Designing a helical minibinder against a Streptomyces gamma-glutamylcyclotransferase family protein

This site poses a problem of mixed chemistry. Its strands and loops set nonpolar side chains among hydroxyl groups, charges and exposed backbone, so a binder must cover greasy surface without stranding polar groups away from water. All structures and binding outcomes here come from computation, and none has been measured.

The target sequence: MDRSSGYGVGPSAEPVGSARGDTTMSNLPVFVYGTLRPGQCNHDDYLAGRYRQAVPAIAPGHVMYAQDVPIVSDGDSSVTGDLIFLRSEVYDDTLRRLDRLEGTADSGGPGLYCRVIRAVLTVRSDGGGVDAWIYHATPATQQRFHGAPRVLSGDWLAHSPRGHGPCTNKR

The starting binder, 70 residues long: SRRRRRKIIAEAFYELFLVLLERFKEAKEEGDEELKEELKEDIEMVLENHEKYASREEVKEAYRMFREEL

Predicted complex (target, then binder):
Amino acid sequence: MDRSSGYGVGPSAEPVGSARGDTTMSNLPVFVYGTLRPGQCNHDDYLAGRYRQAVPAIAPGHVMYAQDVPIVSDGDSSVTGDLIFLRSEVYDDTLRRLDRLEGTADSGGPGLYCRVIRAVLTVRSDGGGVDAWIYHATPATQQRFHGAPRVLSGDWLAHSPRGHGPCTNKR
Amino acid sequence: SRRRRRKIIAEAFYELFLVLLERFKEAKEEGDEELKEELKEDIEMVLENHEKYASREEVKEAYRMFREEL
């Protein structure tokens, strides 16, 4: 007889790099926490018109480091963002463009971040959350910034450095 | 542990509540009644499903204050 706990969340083992060479993948939403969030300067160029829904979300078990851009890695806090449900007809193209913006290694960039799967929480989710793509510090980047100053709230938009983050003056 | 994970999840829903509350106040100030009502419903859903898991007194008080202002 299984228990019926409201918070039956187990650790989500991200299946990125699955051992199976399956050519069919379920479309996952994208969790965005910086310049791609609604109202932020990269949102219109990369996401406007490409999704059917965007909702507030929280990524538990993560920390945000305060650099010129937000850096997210594993940790004991939470990161605030938005969950973007991409339209199926532009899903692959949109992820390719986001990979280039974020500079992932397989997009030919510096490889400071990689796209991984994490469970995030929304108003409608239970404690198990929704599996989502997130641009996460690589292990090397995480090691490099361990102990760096943090955005304590986990919310980049509440963090307002005087020198402005990238593209904050769009409009 | 399960207990630590449960606490992390409860705190994450509190952070979500704070995000929604800030957006609710902004919608109210801007006179966007449709968005305001939508956000109120979202906040009420967080309370209905997650208030019972709050353990820190700050969180319990924040949830209670929202109910009293409405």

Each mutant is built on the best design so far and compared with it. Mutations always refer to the binder, whose first helix carries positions 6 to 23 and whose second carries 42 to 49.

1. Binder Arg23 touches target Pro56 and forms a salt bridge with Asp82, though near the like-charged Arg37; binder Asp42 rests on target Val123. Is p.Arg23Glu + p.Asp42Lys likely to strengthen binding? No, it probably weakens it greatly. The binder adopts a different pose, with both new residues hydrogen-bonding to the target's Gly127 backbone and Glu23 beside target Asp126. Losing the salt bridge and bringing acids together may both cost.

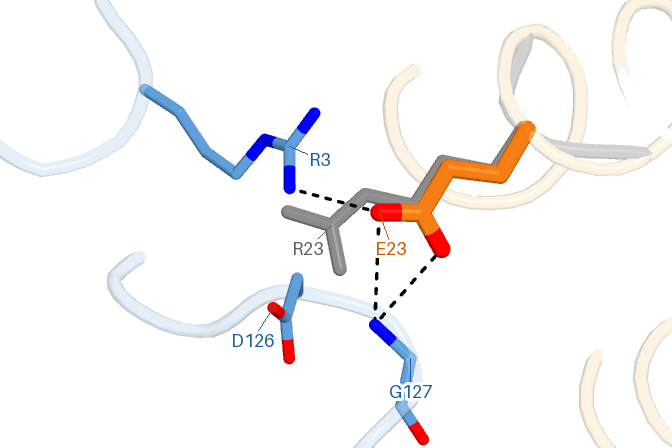
Position of p.Arg23Glu near target Arg3, Asp126 and Gly127, with the old binder laid onto the new pose; in close-ups, old side chains are gray, new ones orange and target residues blue. Dashes in these pictures mark polar contacts in a single prediction; the text counts only contacts that most of the models share.

2. Binder Arg23 and Asp42 again start against target Pro56 and Val123, respectively. For p.Arg23Lys + p.Asp42Phe, keep or toss, binding-wise? Either, since predicted binding is about the same; the starting design stays. The pose shifts, but Lys23 and Phe42 retain those partners. The salt bridge disappears along with the nearby repulsion, so the two may roughly cancel.

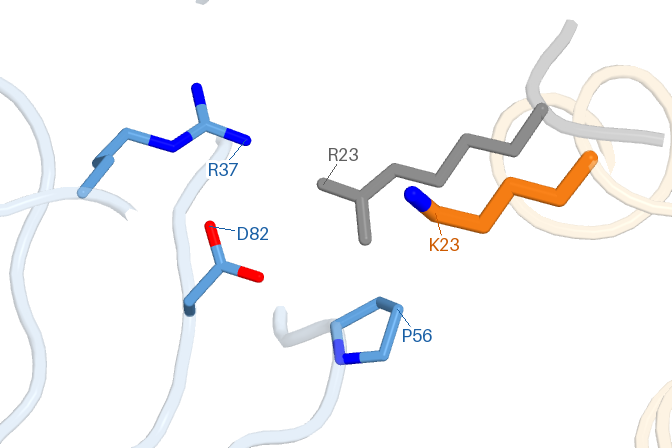
Close-up of p.Arg23Lys with target Arg37, Pro56 and Asp82.

3. Binder Ala12 grazes target Ile58, Pro60, Ser78 and Leu121, while Phe13 lies against target Tyr7 and Leu121. How would binding shift with p.Ala12Phe + p.Phe13His? It would likely weaken sharply. No reliable bound arrangement emerges. A ring may not fit where alanine's methyl sits, and histidine offers leucine a more polar partner.

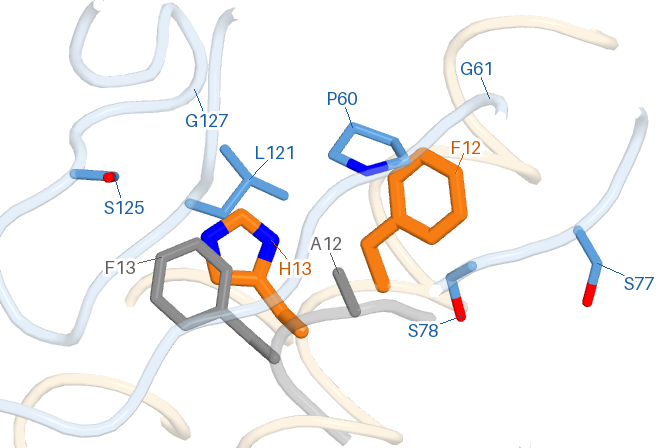
Close-up of p.Ala12Phe + p.Phe13His with target residues including Pro60, Ser78 and Leu121.

4. Binder Ala10 only brushes target Tyr7, and Ala12 sits lightly by target Ile58 and Pro60. How does p.Ala10Ile + p.Ala12Ile fare against the best design so far? It is predicted to fare much worse. The model finds no convincing placement. Isoleucine adds bulk and suits a helix less well than alanine, which could matter at either position.

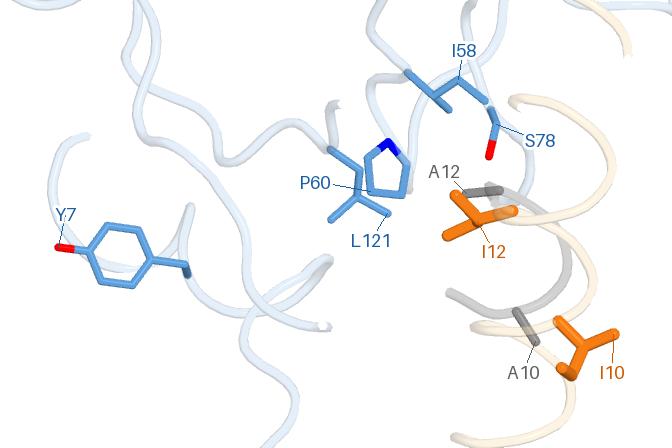
Close-up of p.Ala10Ile + p.Ala12Ile with target Tyr7, Ile58, Pro60, Ser78 and Leu121.

5. Binder Ala12 skims the target around Pro60, and Phe13 contacts target Tyr7 and Leu121. Is p.Ala12Arg + p.Phe13Trp a gain-of-affinity change? No, it greatly reduces predicted affinity. Arg12 meets target Pro60 and Trp13 meets Leu121 and Ser125, but the pose shifts and binder Leu16 leaves target Pro56. The extra bulk may push the helix out of position.

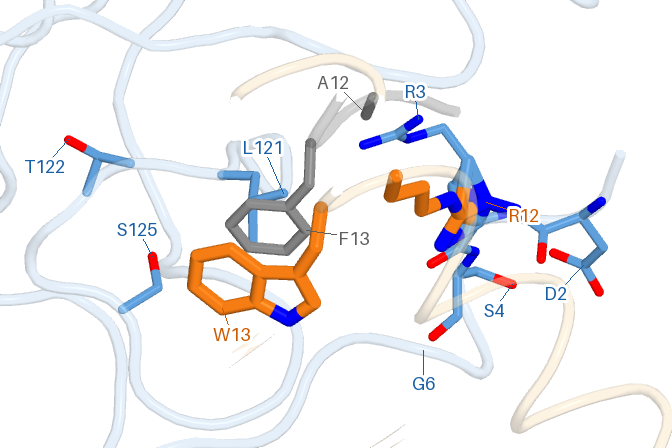
Close-up of p.Ala12Arg + p.Phe13Trp with target residues including Leu121, Thr122 and Ser125.

6. Binder Arg6 has only a glancing contact with target Tyr7, as Ala12 does with target Ile58 and its neighbors. If you tried p.Arg6Leu + p.Ala12Leu, what would you anticipate for binding? A steep predicted decline. The binder has no dependable pose. Every enlargement of position 12 has done badly, suggesting little room there, although each came with a second mutation.

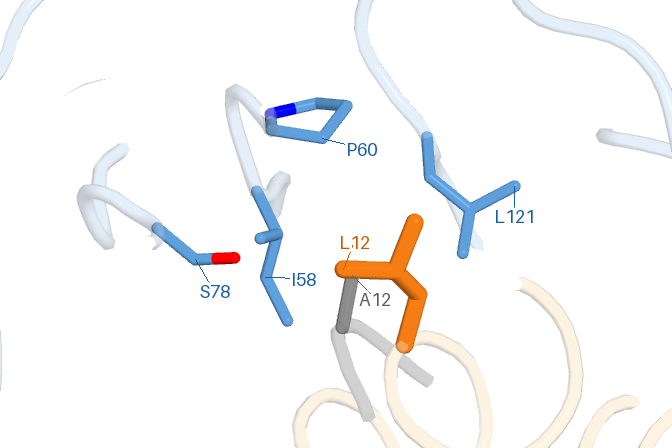
Close-up of p.Ala12Leu with target Ile58, Pro60, Ser78 and Leu121.

7. Binder Phe13 presses on target Tyr7 and Leu121, while Val19 just reaches target Pro56 and Thr80. Is p.Phe13Val + p.Val19Ala likely to strengthen binding? No, it probably weakens it a great deal. Val13 scarcely reaches target Leu121, Ala19 has no lasting contact, and the shifted binder loses packing against target Tyr7. The smaller side chains apparently leave too much surface uncovered.

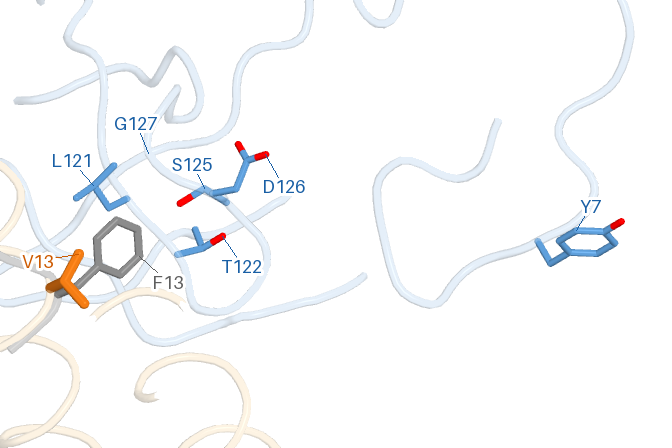
Close-up of p.Phe13Val with target Tyr7, Leu121, Thr122 and Ser125 to Gly127.

8. Binder Phe13 covers target Tyr7 and Leu121, and Glu15 grazes target Ile58. For p.Phe13Trp + p.Glu15Gln, keep or toss? Keep; predicted binding improves, and both mutations carry forward. In a shifted pose, Trp13 lies on target Leu121 and Gly127. Gln15 rests on target Ile58 and hydrogen-bonds to Thr80 and the Ser153 backbone. A broader ring and an uncharged amide plausibly suit this surface, though their contributions cannot be separated. Trp13 also appeared in mutant 5, which casts suspicion on Arg12 there.

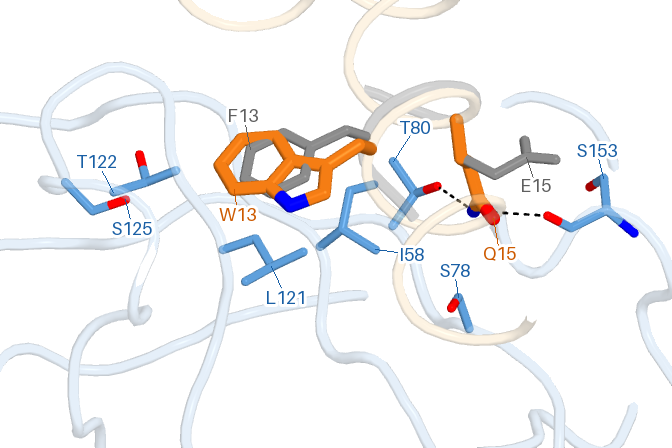
Close-up of p.Phe13Trp + p.Glu15Gln with target residues including Ile58, Thr80, Leu121 and Ser153.

9. Binder Leu16 now nestles against target Pro56, Ile58 and Thr122, and Arg23 still pairs with target Asp82. How would binding shift with p.Leu16Ala + p.Arg23Ile? It would likely weaken severely. No trustworthy pose remains. Alanine probably leaves a hollow in the nonpolar center of the interface, though isoleucine at 23 may also contribute.

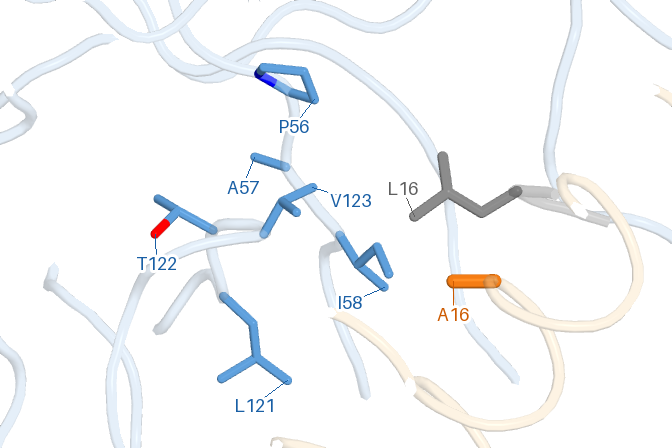
Close-up of p.Leu16Ala with target Pro56 to Ile58 and Leu121 to Val123.

10. Binder Ile8 touches target Pro60 and Asp76, while Leu20 spans target Pro56 and Val123. How does p.Ile8Tyr + p.Leu20Gly compare with the best design so far? It is expected to fare far worse. Tyr8 keeps the old partners and adds target Gly61, but Gly20 makes no stable contact. Glycine removes nonpolar packing and tends to loosen helices, making it the likelier cause.

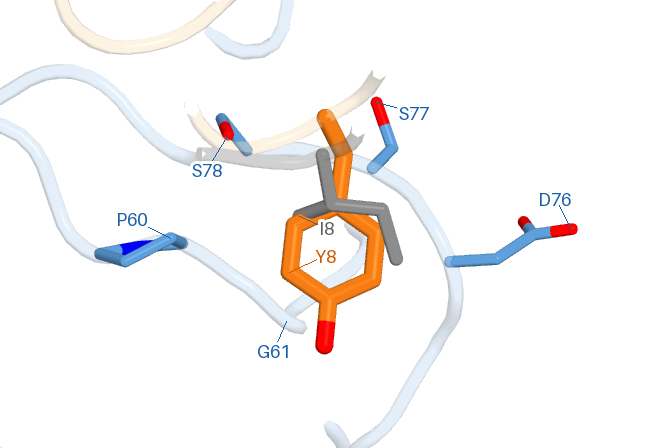
Close-up of p.Ile8Tyr with target Pro60, Gly61 and Asp76 to Ser78.

11. Binder Val46 leans on target Val123, and Asn49 brushes target Gly127. Is p.Val46Ile + p.Asn49Leu a gain-of-affinity change? No, it reduces predicted affinity. Ile46 still meets target Val123, and Leu49 only skims Ser125 and Gly127. This polar loop may offer leucine little, but the contacts do not clearly explain the decline.

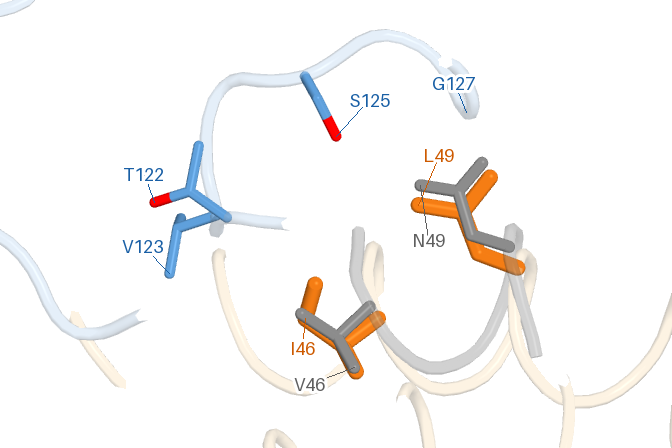
Close-up of p.Val46Ile + p.Asn49Leu with target Thr122, Val123, Ser125 and Gly127.

12. Binder Ile9 sits on target Pro60, and Gln15 hydrogen-bonds to target Thr80 and Ser153. What would you anticipate for binding from p.Ile9Ala + p.Gln15Tyr? A large predicted decline. Ala9 loses steady contact, and Tyr15 lies against target Ile58 and Ser78 without those hydrogen bonds. Lost packing and lost polar pairing could both be responsible.

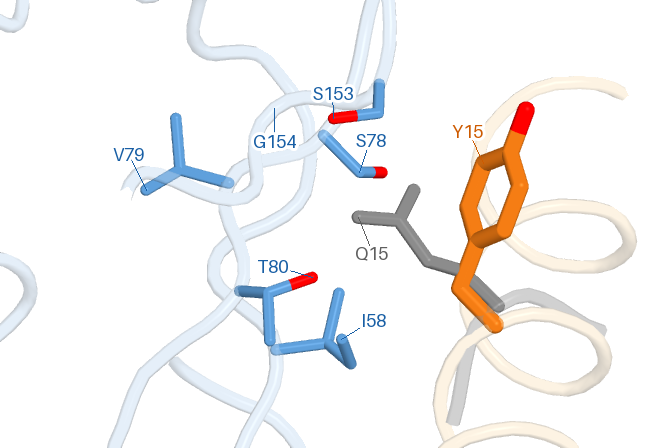
Close-up of p.Gln15Tyr with target residues including Ile58, Ser78, Thr80 and Ser153.

13. Binder Leu16 contacts target Pro56, Ile58 and Thr122, and Leu20 contacts target Pro56 and Val123. Is p.Leu16Ile + p.Leu20Ile likely to strengthen binding? No, it probably weakens it substantially. Ile16 trades target Pro56 for Leu121, and Ile20 lets go of Val123. These isomers are similarly greasy, so shape seems to matter: isoleucine branches closer to the backbone.

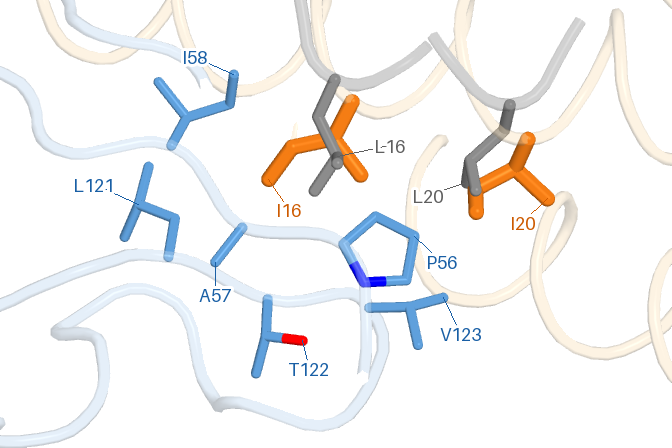
Close-up of p.Leu16Ile + p.Leu20Ile with target Pro56 to Ile58 and Leu121 to Val123.

14. Binder Ile8 rests on target Pro60 and Asp76, and Leu16 lies among target Pro56, Ile58 and Thr122. For p.Ile8Met + p.Leu16Lys, keep or toss? Toss; predicted binding is far worse. The model cannot place the binder with confidence. Burying lysine's charge among largely nonpolar neighbors is the more plausible cause, although Met8 is not tested alone.

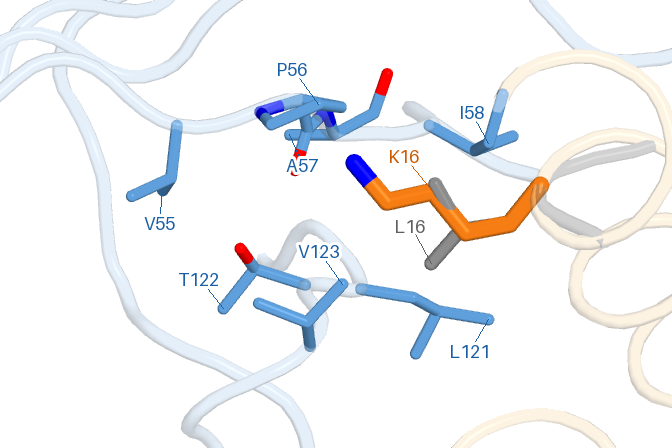
Position of p.Leu16Lys near target Val55 to Ile58 and Leu121 to Val123, with the mutant laid onto the earlier design's pose.

15. Binder Leu16 and Leu20 share target Pro56, with the former also on Ile58 and Thr122 and the latter on Val123. How would binding shift with p.Leu16Met + p.Leu20Tyr? It would probably hardly move, and mutant 8 remains the best design so far. Met16 meets target Ala57, Ile58, Leu121 and Thr122, while Tyr20 keeps Pro56 and Val123. Both appear to preserve the nonpolar cover without branching near the backbone.

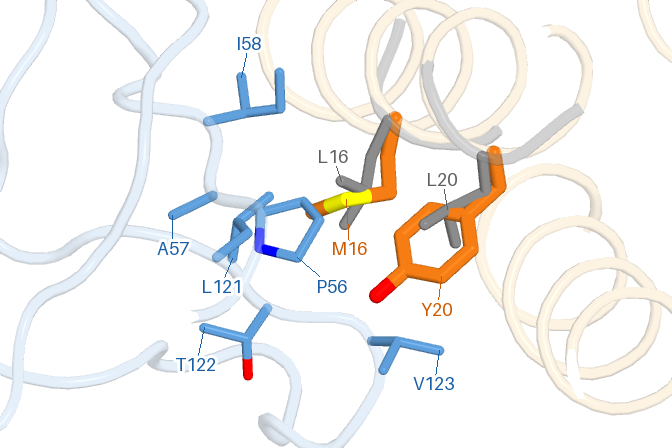
Close-up of p.Leu16Met + p.Leu20Tyr with target Pro56 to Ile58 and Leu121 to Val123.

16. Binder Ile9 touches target Pro60, while Arg23 lies on target Pro56 near both Asp82 and Arg37. How does p.Ile9Met + p.Arg23Met fare against the best design so far? It is predicted to fare better, and both mutations are kept. Met9 reaches target Pro60 and Leu121, and Met23 contacts Tyr7 and Pro56. Binder Leu39 and Asp42 also engage target Tyr7. Flexible nonpolar chains may extend the packing and relieve repulsion enough to outweigh the lost salt bridge, though neither mutation is isolated.

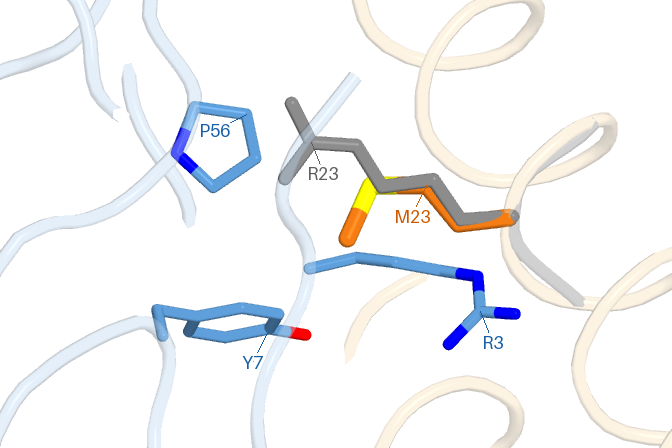
Position of p.Arg23Met near target Arg3, Tyr7 and Pro56, with the old binder laid onto the new pose.

The best design overall is mutant 16, carrying p.Ile9Met + p.Phe13Trp + p.Glu15Gln + p.Arg23Met. Its interface is modelled with confidence, and its predicted binding is far better than that of the starting design.

Its sequence: SRRRRRKIMAEAWYQLFLVLLEMFKEAKEEGDEELKEELKEDIEMVLENHEKYASREEVKEAYRMFREEL

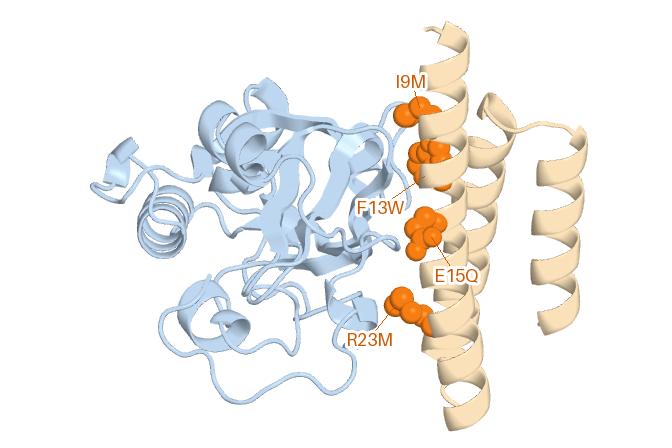
The whole final complex, with the target pale blue, the binder pale orange and side chains that differ from the start as orange spheres.

The predictions favor a binder whose first helix lays nonpolar side chains across target Pro56, Ile58, Pro60, Leu121 and Val123. On the binder, that means methionine at 9 and 23, a large aromatic at 13, and leucines at 16 and 20, where a methionine and tyrosine pair does about as well. Alanine is favored at 12, and glutamine at 15, which in the final model touches target Ile58 without its earlier hydrogen bonds. Polar contacts complete the interface: binder Arg4 pairs with target Asp76, binder Asp42 with target Arg124 and Tyr7, and binder Trp13 and Tyr53 with the target's Gly127 backbone.

The predictions disfavor enlarging binder position 12, shrinking 9, 13, 16 or 20, placing a charge at 16, putting isoleucines at 16 and 20, and reversing the charges at 23 and 42. Because every mutant changes two residues, these preferences for individual positions remain inferences.